# Substitutions in a nanobody against a bacterial four helix bundle protein

Target, a bacterial four helix bundle protein: MGNYKKLDVYNLAHELTINIYKITRCFPDDEKFSLVSQLRRASLSIPTNIAEGSGQLSKVNYIRFLGIARGSSFEVEYLLKLSKDFGYLNEEYYKQLNQQNESILRMLNGLIKSLKG

Starting binder, a nanobody (VHH): QVQLQESGGGLVQPGGSLRLSCAASGFTSDFYIMSWVRQAPGEGREWVSGIRSNNGRRDYADSVKGRFTIARDNVKNTLYLLMDSLKSDDTAVYYCAKKVFEFISGLLEVRESWGQGTQVTVSS

Backbone model:
Amino acid sequence: MGNYKKLDVYNLAHELTINIYKITRCFPDDEKFSLVSQLRRASLSIPTNIAEGSGQLSKVNYIRFLGIARGSSFEVEYLLKLSKDFGYLNEEYYKQLNQQNESILRMLNGLIKSLKG
Amino acid sequence: QVQLQESGGGLVQPGGSLRLSCAASGFTSDFYIMSWVRQAPGEGREWVSGIRSNNGRRDYADSVKGRFTIARDNVKNTLYLLMDSLKSDDTAVYYCAKKVFEFISGLLEVRESWGQGTQVTVSS
Repeated sequence: MGNYKKLDVYNLAHELTINIYKITRCFPDDEKFSLVSQLRRASLSIPTNIAEGSGQLSKVNYIRFLGIARGSSFEVEYLLKLSKDFGYLNEEYYKQLNQQNESILRMLNGLIKSLKG
Repeated sequence: QVQLQESGGGLVQPGGSLRLSCAASGFTSDFYIMSWVRQAPGEGREWVSGIRSNNGRRDYADSVKGRFTIARDNVKNTLYLLMDSLKSDDTAVYYCAKKVFEFISGLLEVRESWGQGTQVTVSS
């Protein structure tokens, strides 16, 4: 379980969160307390649940928190698509953020599988 | 590398109008924010208006809403600020600023460039 700071999935989730906080500054001001808020919360939930899961005393609890992080990754997927469809993200920036999120999802699935044995 | 040059300032009477221009060069990104920011003598900088490249959304500070209009000419690569119903407290140096967003090694970086400013003086 150990040091979550060395996990590639944690570091990539951290990077995605930073990118989302930066790019949502370009979103319209009337989205500040709606789409911006929700997208930031969903992205932040990924690394925070990885960190919290790593502090659990059992593998079962660790997997449970990783499942929450995985669910948040699906939420980010949807909100990024919505952001593109509203024209807040151009195609290039949507693809880069979505690719980072897909990599996180794959890593989460792999980590959960490895913990189940 | 982004170069910004403001023009169109000057002396005007209260109630008058001015059009500020900001010519931009040396940039290739289609994902940016351009803004007008002003600084009155002895005061800090005040954001006035901004326009976003992704959807053209325009925003204004409450102090100028209804009097100022921001516009962009994509062909000339020029940002405008149309100022109507000018008041003495609009007297300031007006700066053009541009924020460009770029992915570098998986991280989104923000680069900011500023023009030299153009003086607007509103006096009775």

The site is mostly helical. At the start, the binder's CDR3 lies against target Asn19, Lys22, Ile23, Tyr93 and their neighbors, CDR1 covers target Cys26, and CDR2 reaches the target loops around Pro28 and Gly87. Numbering is sequential along each chain and follows no antibody scheme.

All structures and outcomes here are computed predictions, not measurements. Each variant makes substitutions in the binder and is compared with the reference, the best design so far.

## F103A and L108M

Q: Should F103A with L108M be avoided?

A: Yes, predicted binding drops. In the reference, binder Phe103 rests on target Tyr93, Gln96 and Leu97, and binder Leu108 on target Asn19, Lys22, Ile23 and Tyr93. The variant cannot be placed reliably. Alanine may leave a gap, or flexible methionine may fit poorly, but their effects are not separated.

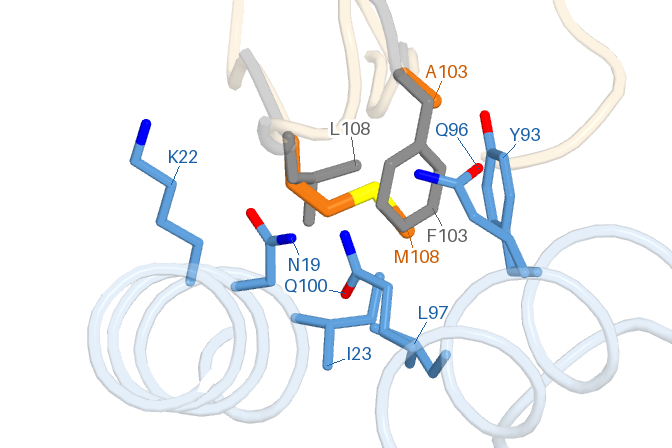
F103A and L108M near target Asn19, Ile23 and Tyr93, with old side chains gray, new ones orange and target residues blue. Dashes in these pictures mark polar contacts in a single prediction; the text counts only contacts that most of the models share.

## R57G

Q: Would R57G be expected to raise or lower binding?

A: Raise it, most likely, and this variant becomes the reference. Binder Arg57 in CDR2 touches target Pro28 and forms a salt bridge with target Asp30, whereas glycine makes no lasting contact. The lost contacts do not explain the gain, though glycine's backbone freedom may help the loop settle.

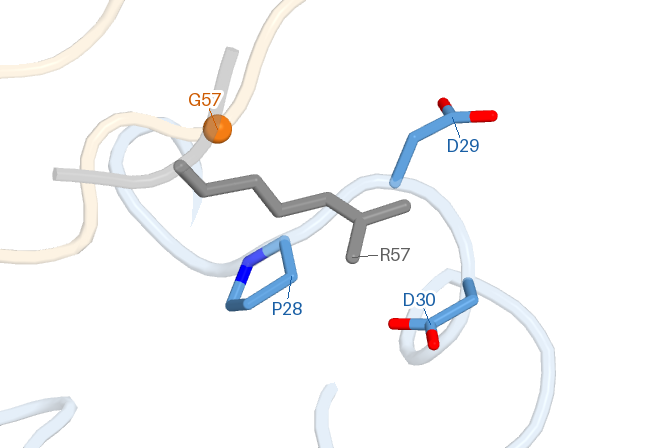
R57G beside target Pro28, Asp29 and Asp30.

## F103Y and G106A

Q: True or false: F103Y with G106A would cost the binder some predicted binding.

A: True, so neither is kept. Binder Phe103 sits against target Tyr93, Gln96 and Leu97, while the backbone of binder Gly106 hydrogen-bonds to target Asn19 and Gln100. No dependable structure of the complex emerges for the variant. The added hydroxyl, the added methyl or both might crowd this part of CDR3.

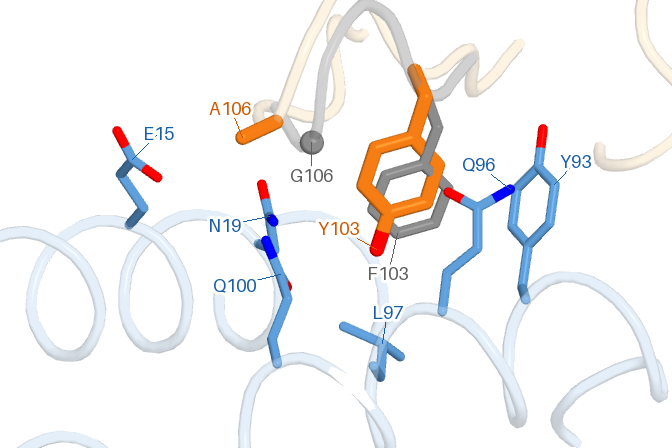
F103Y and G106A with target Asn19, Tyr93 and Gln100.

## F103L

Q: Should F103L be avoided in the reference carrying R57G?

A: Yes, predicted binding falls sharply, and the reference stands. The ring covering target Tyr93, Gln96 and Leu97 gives way to a smaller, branched side chain. The variant's placement is too uncertain for contacts to explain the loss.

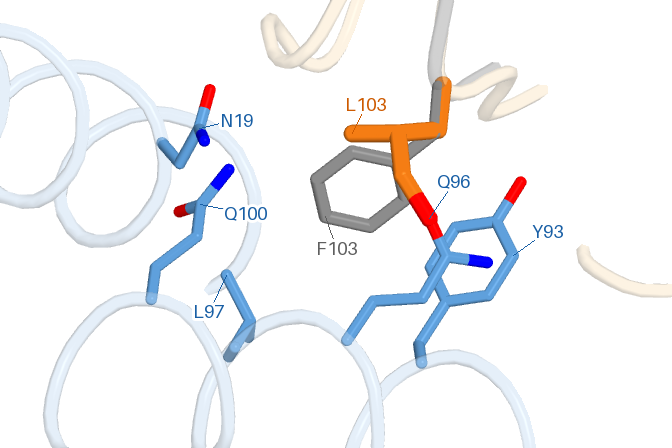
F103L facing target Tyr93, Gln96 and Leu97.

## L108I

Q: Relative to the reference, is L108I expected to raise or lower binding?

A: Raise it, most likely, so L108I is carried forward with R57G. Both side chains nestle against target Asn19, Lys22 and Ile23, with backbone hydrogen bonds to the first two. Since the partners are unchanged, the cause may be shape: isoleucine branches closer to the backbone and could steady CDR3.

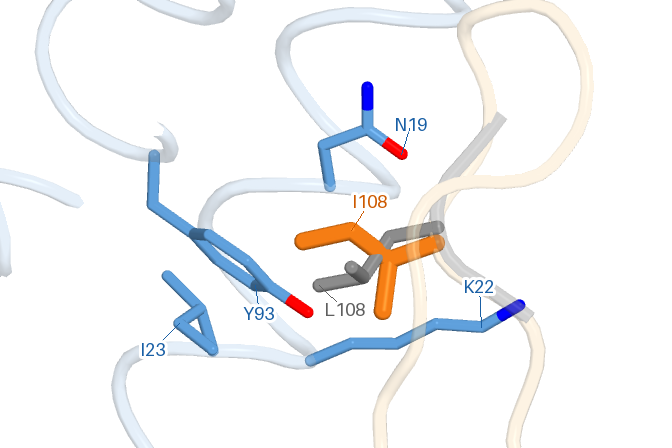
L108I against target Asn19, Lys22, Ile23 and Tyr93.

## I108L and E109P

Q: True or false: I108L with E109P would weaken modelled binding.

A: True, and the pair is dropped. Binder position 108 keeps its contacts with target Asn19, Lys22 and Ile23, and binder position 109 only grazes Lys22 as either residue. Undoing the helpful isoleucine plausibly contributes. Proline may also constrain the loop, but its share is unknown.

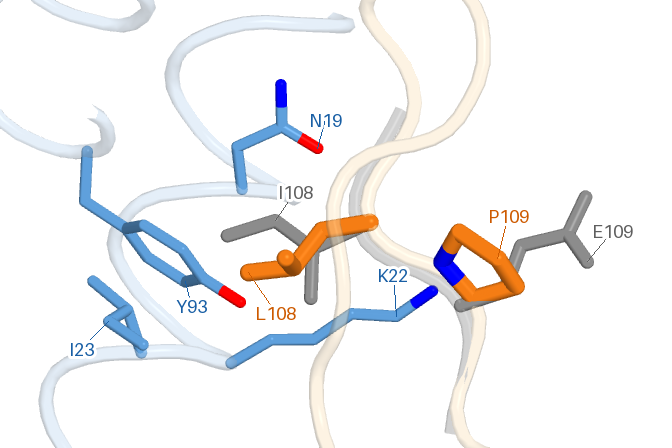
I108L and E109P near target Asn19, Lys22 and Ile23.

## F103K

Q: Should F103K be avoided?

A: Not necessarily; it is predicted to be about neutral, and the reference stays. Binder Lys103 keeps contact with target Tyr93 and Gln96 but trades Leu97 for Glu92, with which it forms a salt bridge. Its long carbon chain may partly replace the ring. Contacts elsewhere are both gained and lost, perhaps cancelling out.

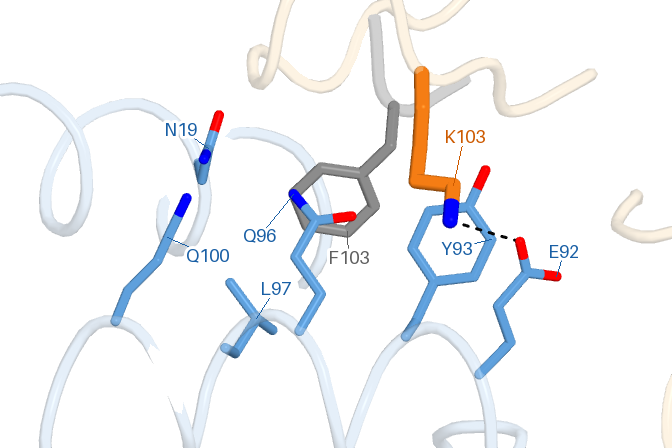
F103K with target Glu92, Tyr93, Gln96 and Leu97.

## F103L alongside Ile108

Q: With binder Ile108 in the reference, would F103L be expected to raise or lower binding?

A: Raise it, most likely, and F103L joins the reference. Binder Leu103 lies on target Glu92, Tyr93 and Gln96, giving up the ring's contact with Leu97. The backbones of binder Glu102 and Leu103 gain hydrogen bonds to target Tyr93, and the side chain of binder Phe101 now leans on it too.

The earlier F103L variant, which fares much worse, differs only in having binder Leu108. The two positions therefore appear coupled, perhaps through the shape of CDR3.

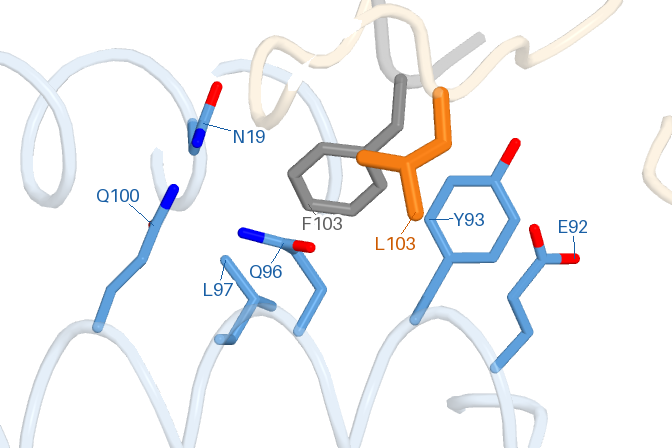
F103L with target Glu92, Tyr93 and Gln96.

## E102F and I108Q

Q: True or false: E102F with I108Q would reduce predicted binding.

A: True, by a large margin, so both are discarded. Binder Glu102 bonds to target Tyr93 through its backbone, and binder Ile108 fits among target Asn19, Lys22, Ile23, Tyr93 and Leu97. The variant has no trustworthy bound position. Polar glutamine probably suits this largely hydrophobic patch poorly, although the new phenylalanine may also matter.

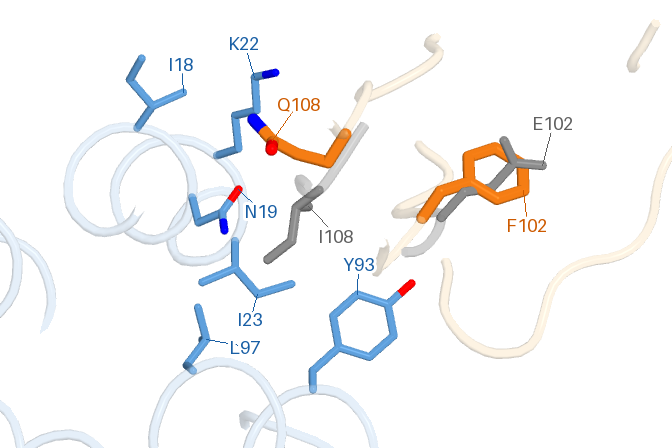
E102F and I108Q, laid onto the earlier design's pose, near target Asn19, Ile23, Tyr93 and Leu97.

## R52L and F101G

Q: Should R52L with F101G be avoided?

A: Not necessarily; computed binding is about the same, and the reference is unchanged. In CDR2, binder Leu52 loses arginine's hydrogen bond to the target Cys26 backbone but touches target Tyr88 as well as Pro28. Binder Gly101 loses the ring's contacts with target Ile23, Arg25, Cys26 and Tyr93, yet keeps the backbone bond to Tyr93. Binder Phe31 gains contact with target Tyr88, Leu89 and Asn90, which may compensate.

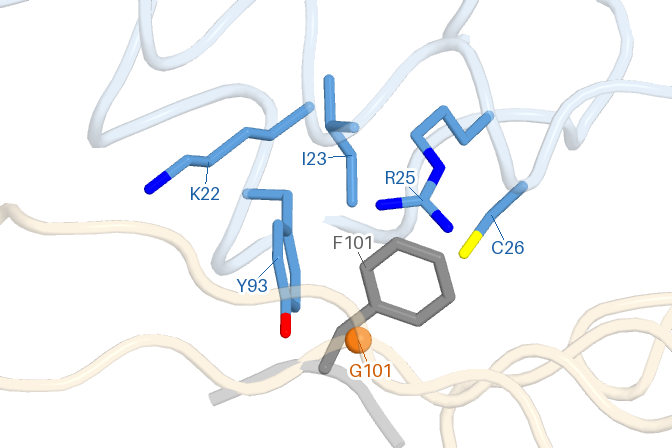
F101G beside target Ile23, Arg25, Cys26 and Tyr93.

## I33V and E102R

Q: Would I33V with E102R be expected to raise or lower binding?

A: Raise it, most likely, and both enter the reference. Binder Val33 in CDR1 still touches target Cys26, and binder Arg102 keeps the backbone bond to target Tyr93. Elsewhere, binder Trp47 meets target Asp29, binder Asp59 meets target Pro28, and binder Lys99 hydrogen-bonds to the target Arg25 backbone. This suggests a small shift in seating, which cannot be credited to either substitution alone.

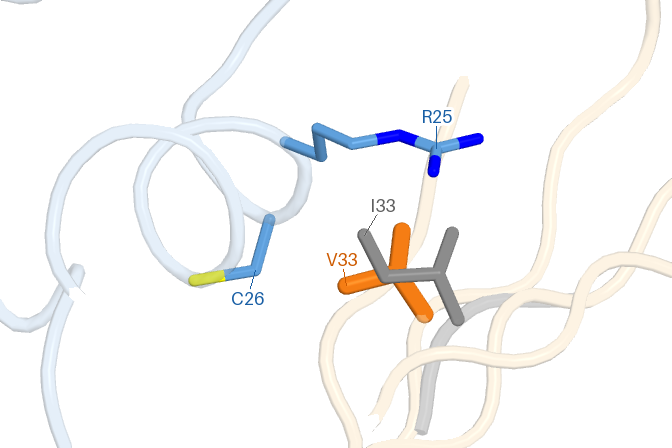
I33V next to target Arg25 and Cys26.

## R52H and N54G

Q: True or false: R52H with N54G would cost some predicted binding.

A: True, so the reference holds. Binder His52 touches target Cys26 in place of Pro28 and Tyr88. Binder Gly54 loses asparagine's hydrogen bond to the target Gly87 backbone and its contact with target Asn90. Binder Asn55 also lets go of Gly87, so a looser hold on this target loop is a plausible cause.

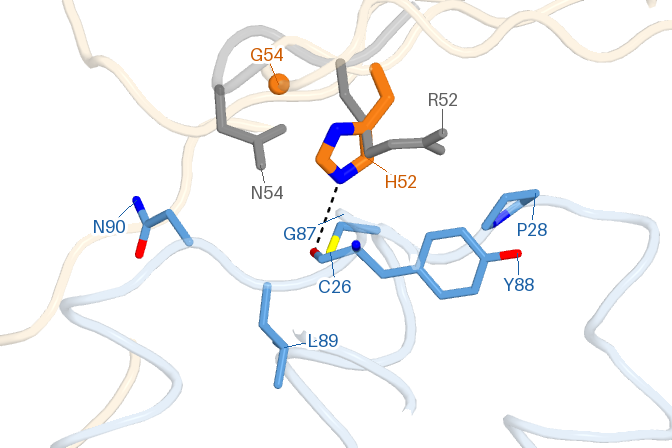
R52H and N54G with target Cys26, Pro28, Gly87, Tyr88 and Asn90.

## N55Y

Q: Should N55Y be avoided?

A: Yes, modelled binding drops, and asparagine stays. Binder Asn55 in CDR2 hydrogen-bonds to the target Gly87 backbone, which tyrosine merely brushes. Binder Val110 also loses contact with target Arg25. The bulky ring seems to offer little in return for the small amide.

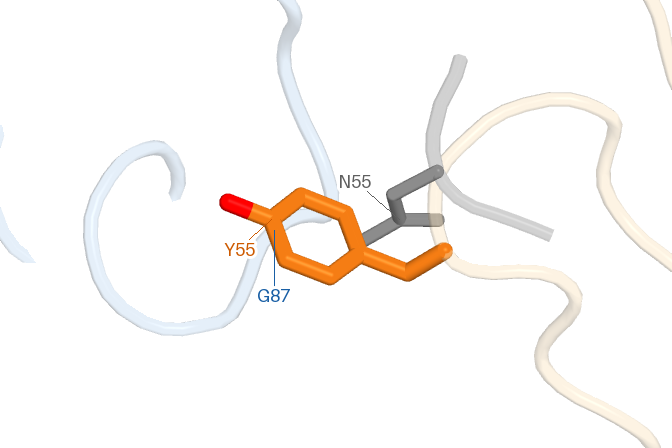
N55Y beside target Gly87.

## K99Y

Q: Is K99Y expected to raise or lower binding?

A: Lower it, most likely, so it is not kept. Binder Lys99 in CDR3 lies against target Arg25 and hydrogen-bonds to its backbone, despite their like charges. Tyrosine keeps the contact and removes the repulsion, but the bond goes, as does binder Val110's contact with Arg25. These losses may outweigh the electrostatic relief.

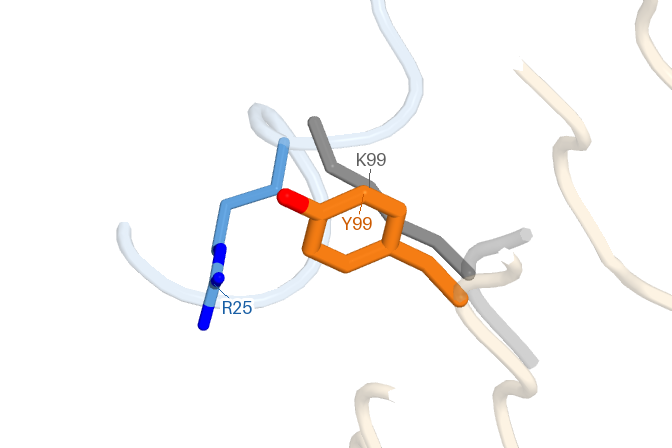
K99Y beside target Arg25.

## N54D

Q: True or false: N54D would cost the binder some predicted binding.

A: False; predicted binding improves, and the substitution is kept. Binder Asn54 bonds to the target Gly87 backbone and touches target Asn90, whereas aspartate, a good acceptor, hydrogen-bonds to Asn90. Binder Arg52 also gains a bond to the target Tyr88 backbone. The new arrangement apparently outweighs its costs, which include the loss of binder Asn55's bond to Gly87 and the approach of binder Asp59 to target Asp30.

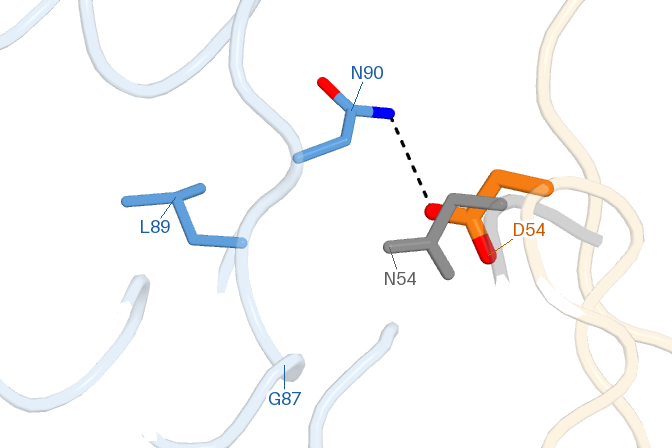
N54D with target Gly87, Leu89 and Asn90.

## I33V, N54D, R57G, E102R, F103L and L108I together

The best design overall: QVQLQESGGGLVQPGGSLRLSCAASGFTSDFYVMSWVRQAPGEGREWVSGIRSDNGGRDYADSVKGRFTIARDNVKNTLYLLMDSLKSDDTAVYYCAKKVFRLISGLIEVRESWGQGTQVTVSS

It is predicted to bind far better than the starting nanobody, and its interface is modelled with confidence.

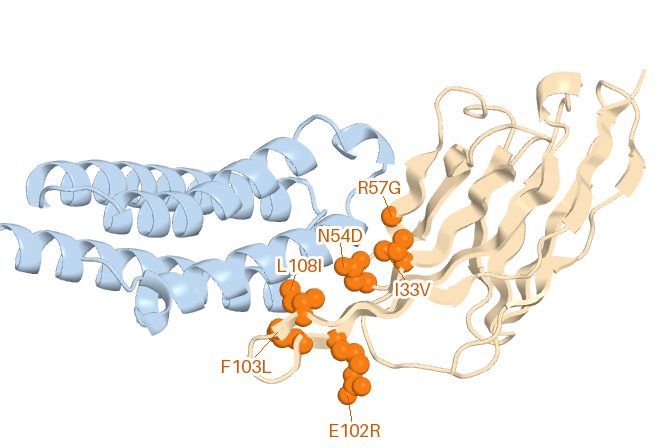
The whole final complex, with the target pale blue, the binder pale orange and side chains that differ from the start as orange spheres.

## What the predictions favor

The predictions favor a CDR3 whose backbone hydrogen-bonds to target Asn19, Lys22, Tyr93 and Gln100, supported by hydrophobic side chains. Isoleucine is preferred at binder position 108, and leucine at 103 only once that isoleucine is present. Binder Val33 and Arg102 are favored as a pair. The ring of binder Phe101 appears dispensable, at least alongside R52L.

In CDR2, the favored residues are polar ones that reach the target loop from Gly87 to Asn90, namely binder Arg52 and Asp54, together with asparagine at 55 and glycine at 57.

The predictions disfavor tyrosine at binder position 55 or 99, where it removes a hydrogen bond to the target backbone. They also disfavor the pairs F103A with L108M, F103Y with G106A, I108L with E109P, R52H with N54G, and especially E102F with I108Q. Any choice at binder position 103 is best judged together with the residue at 108.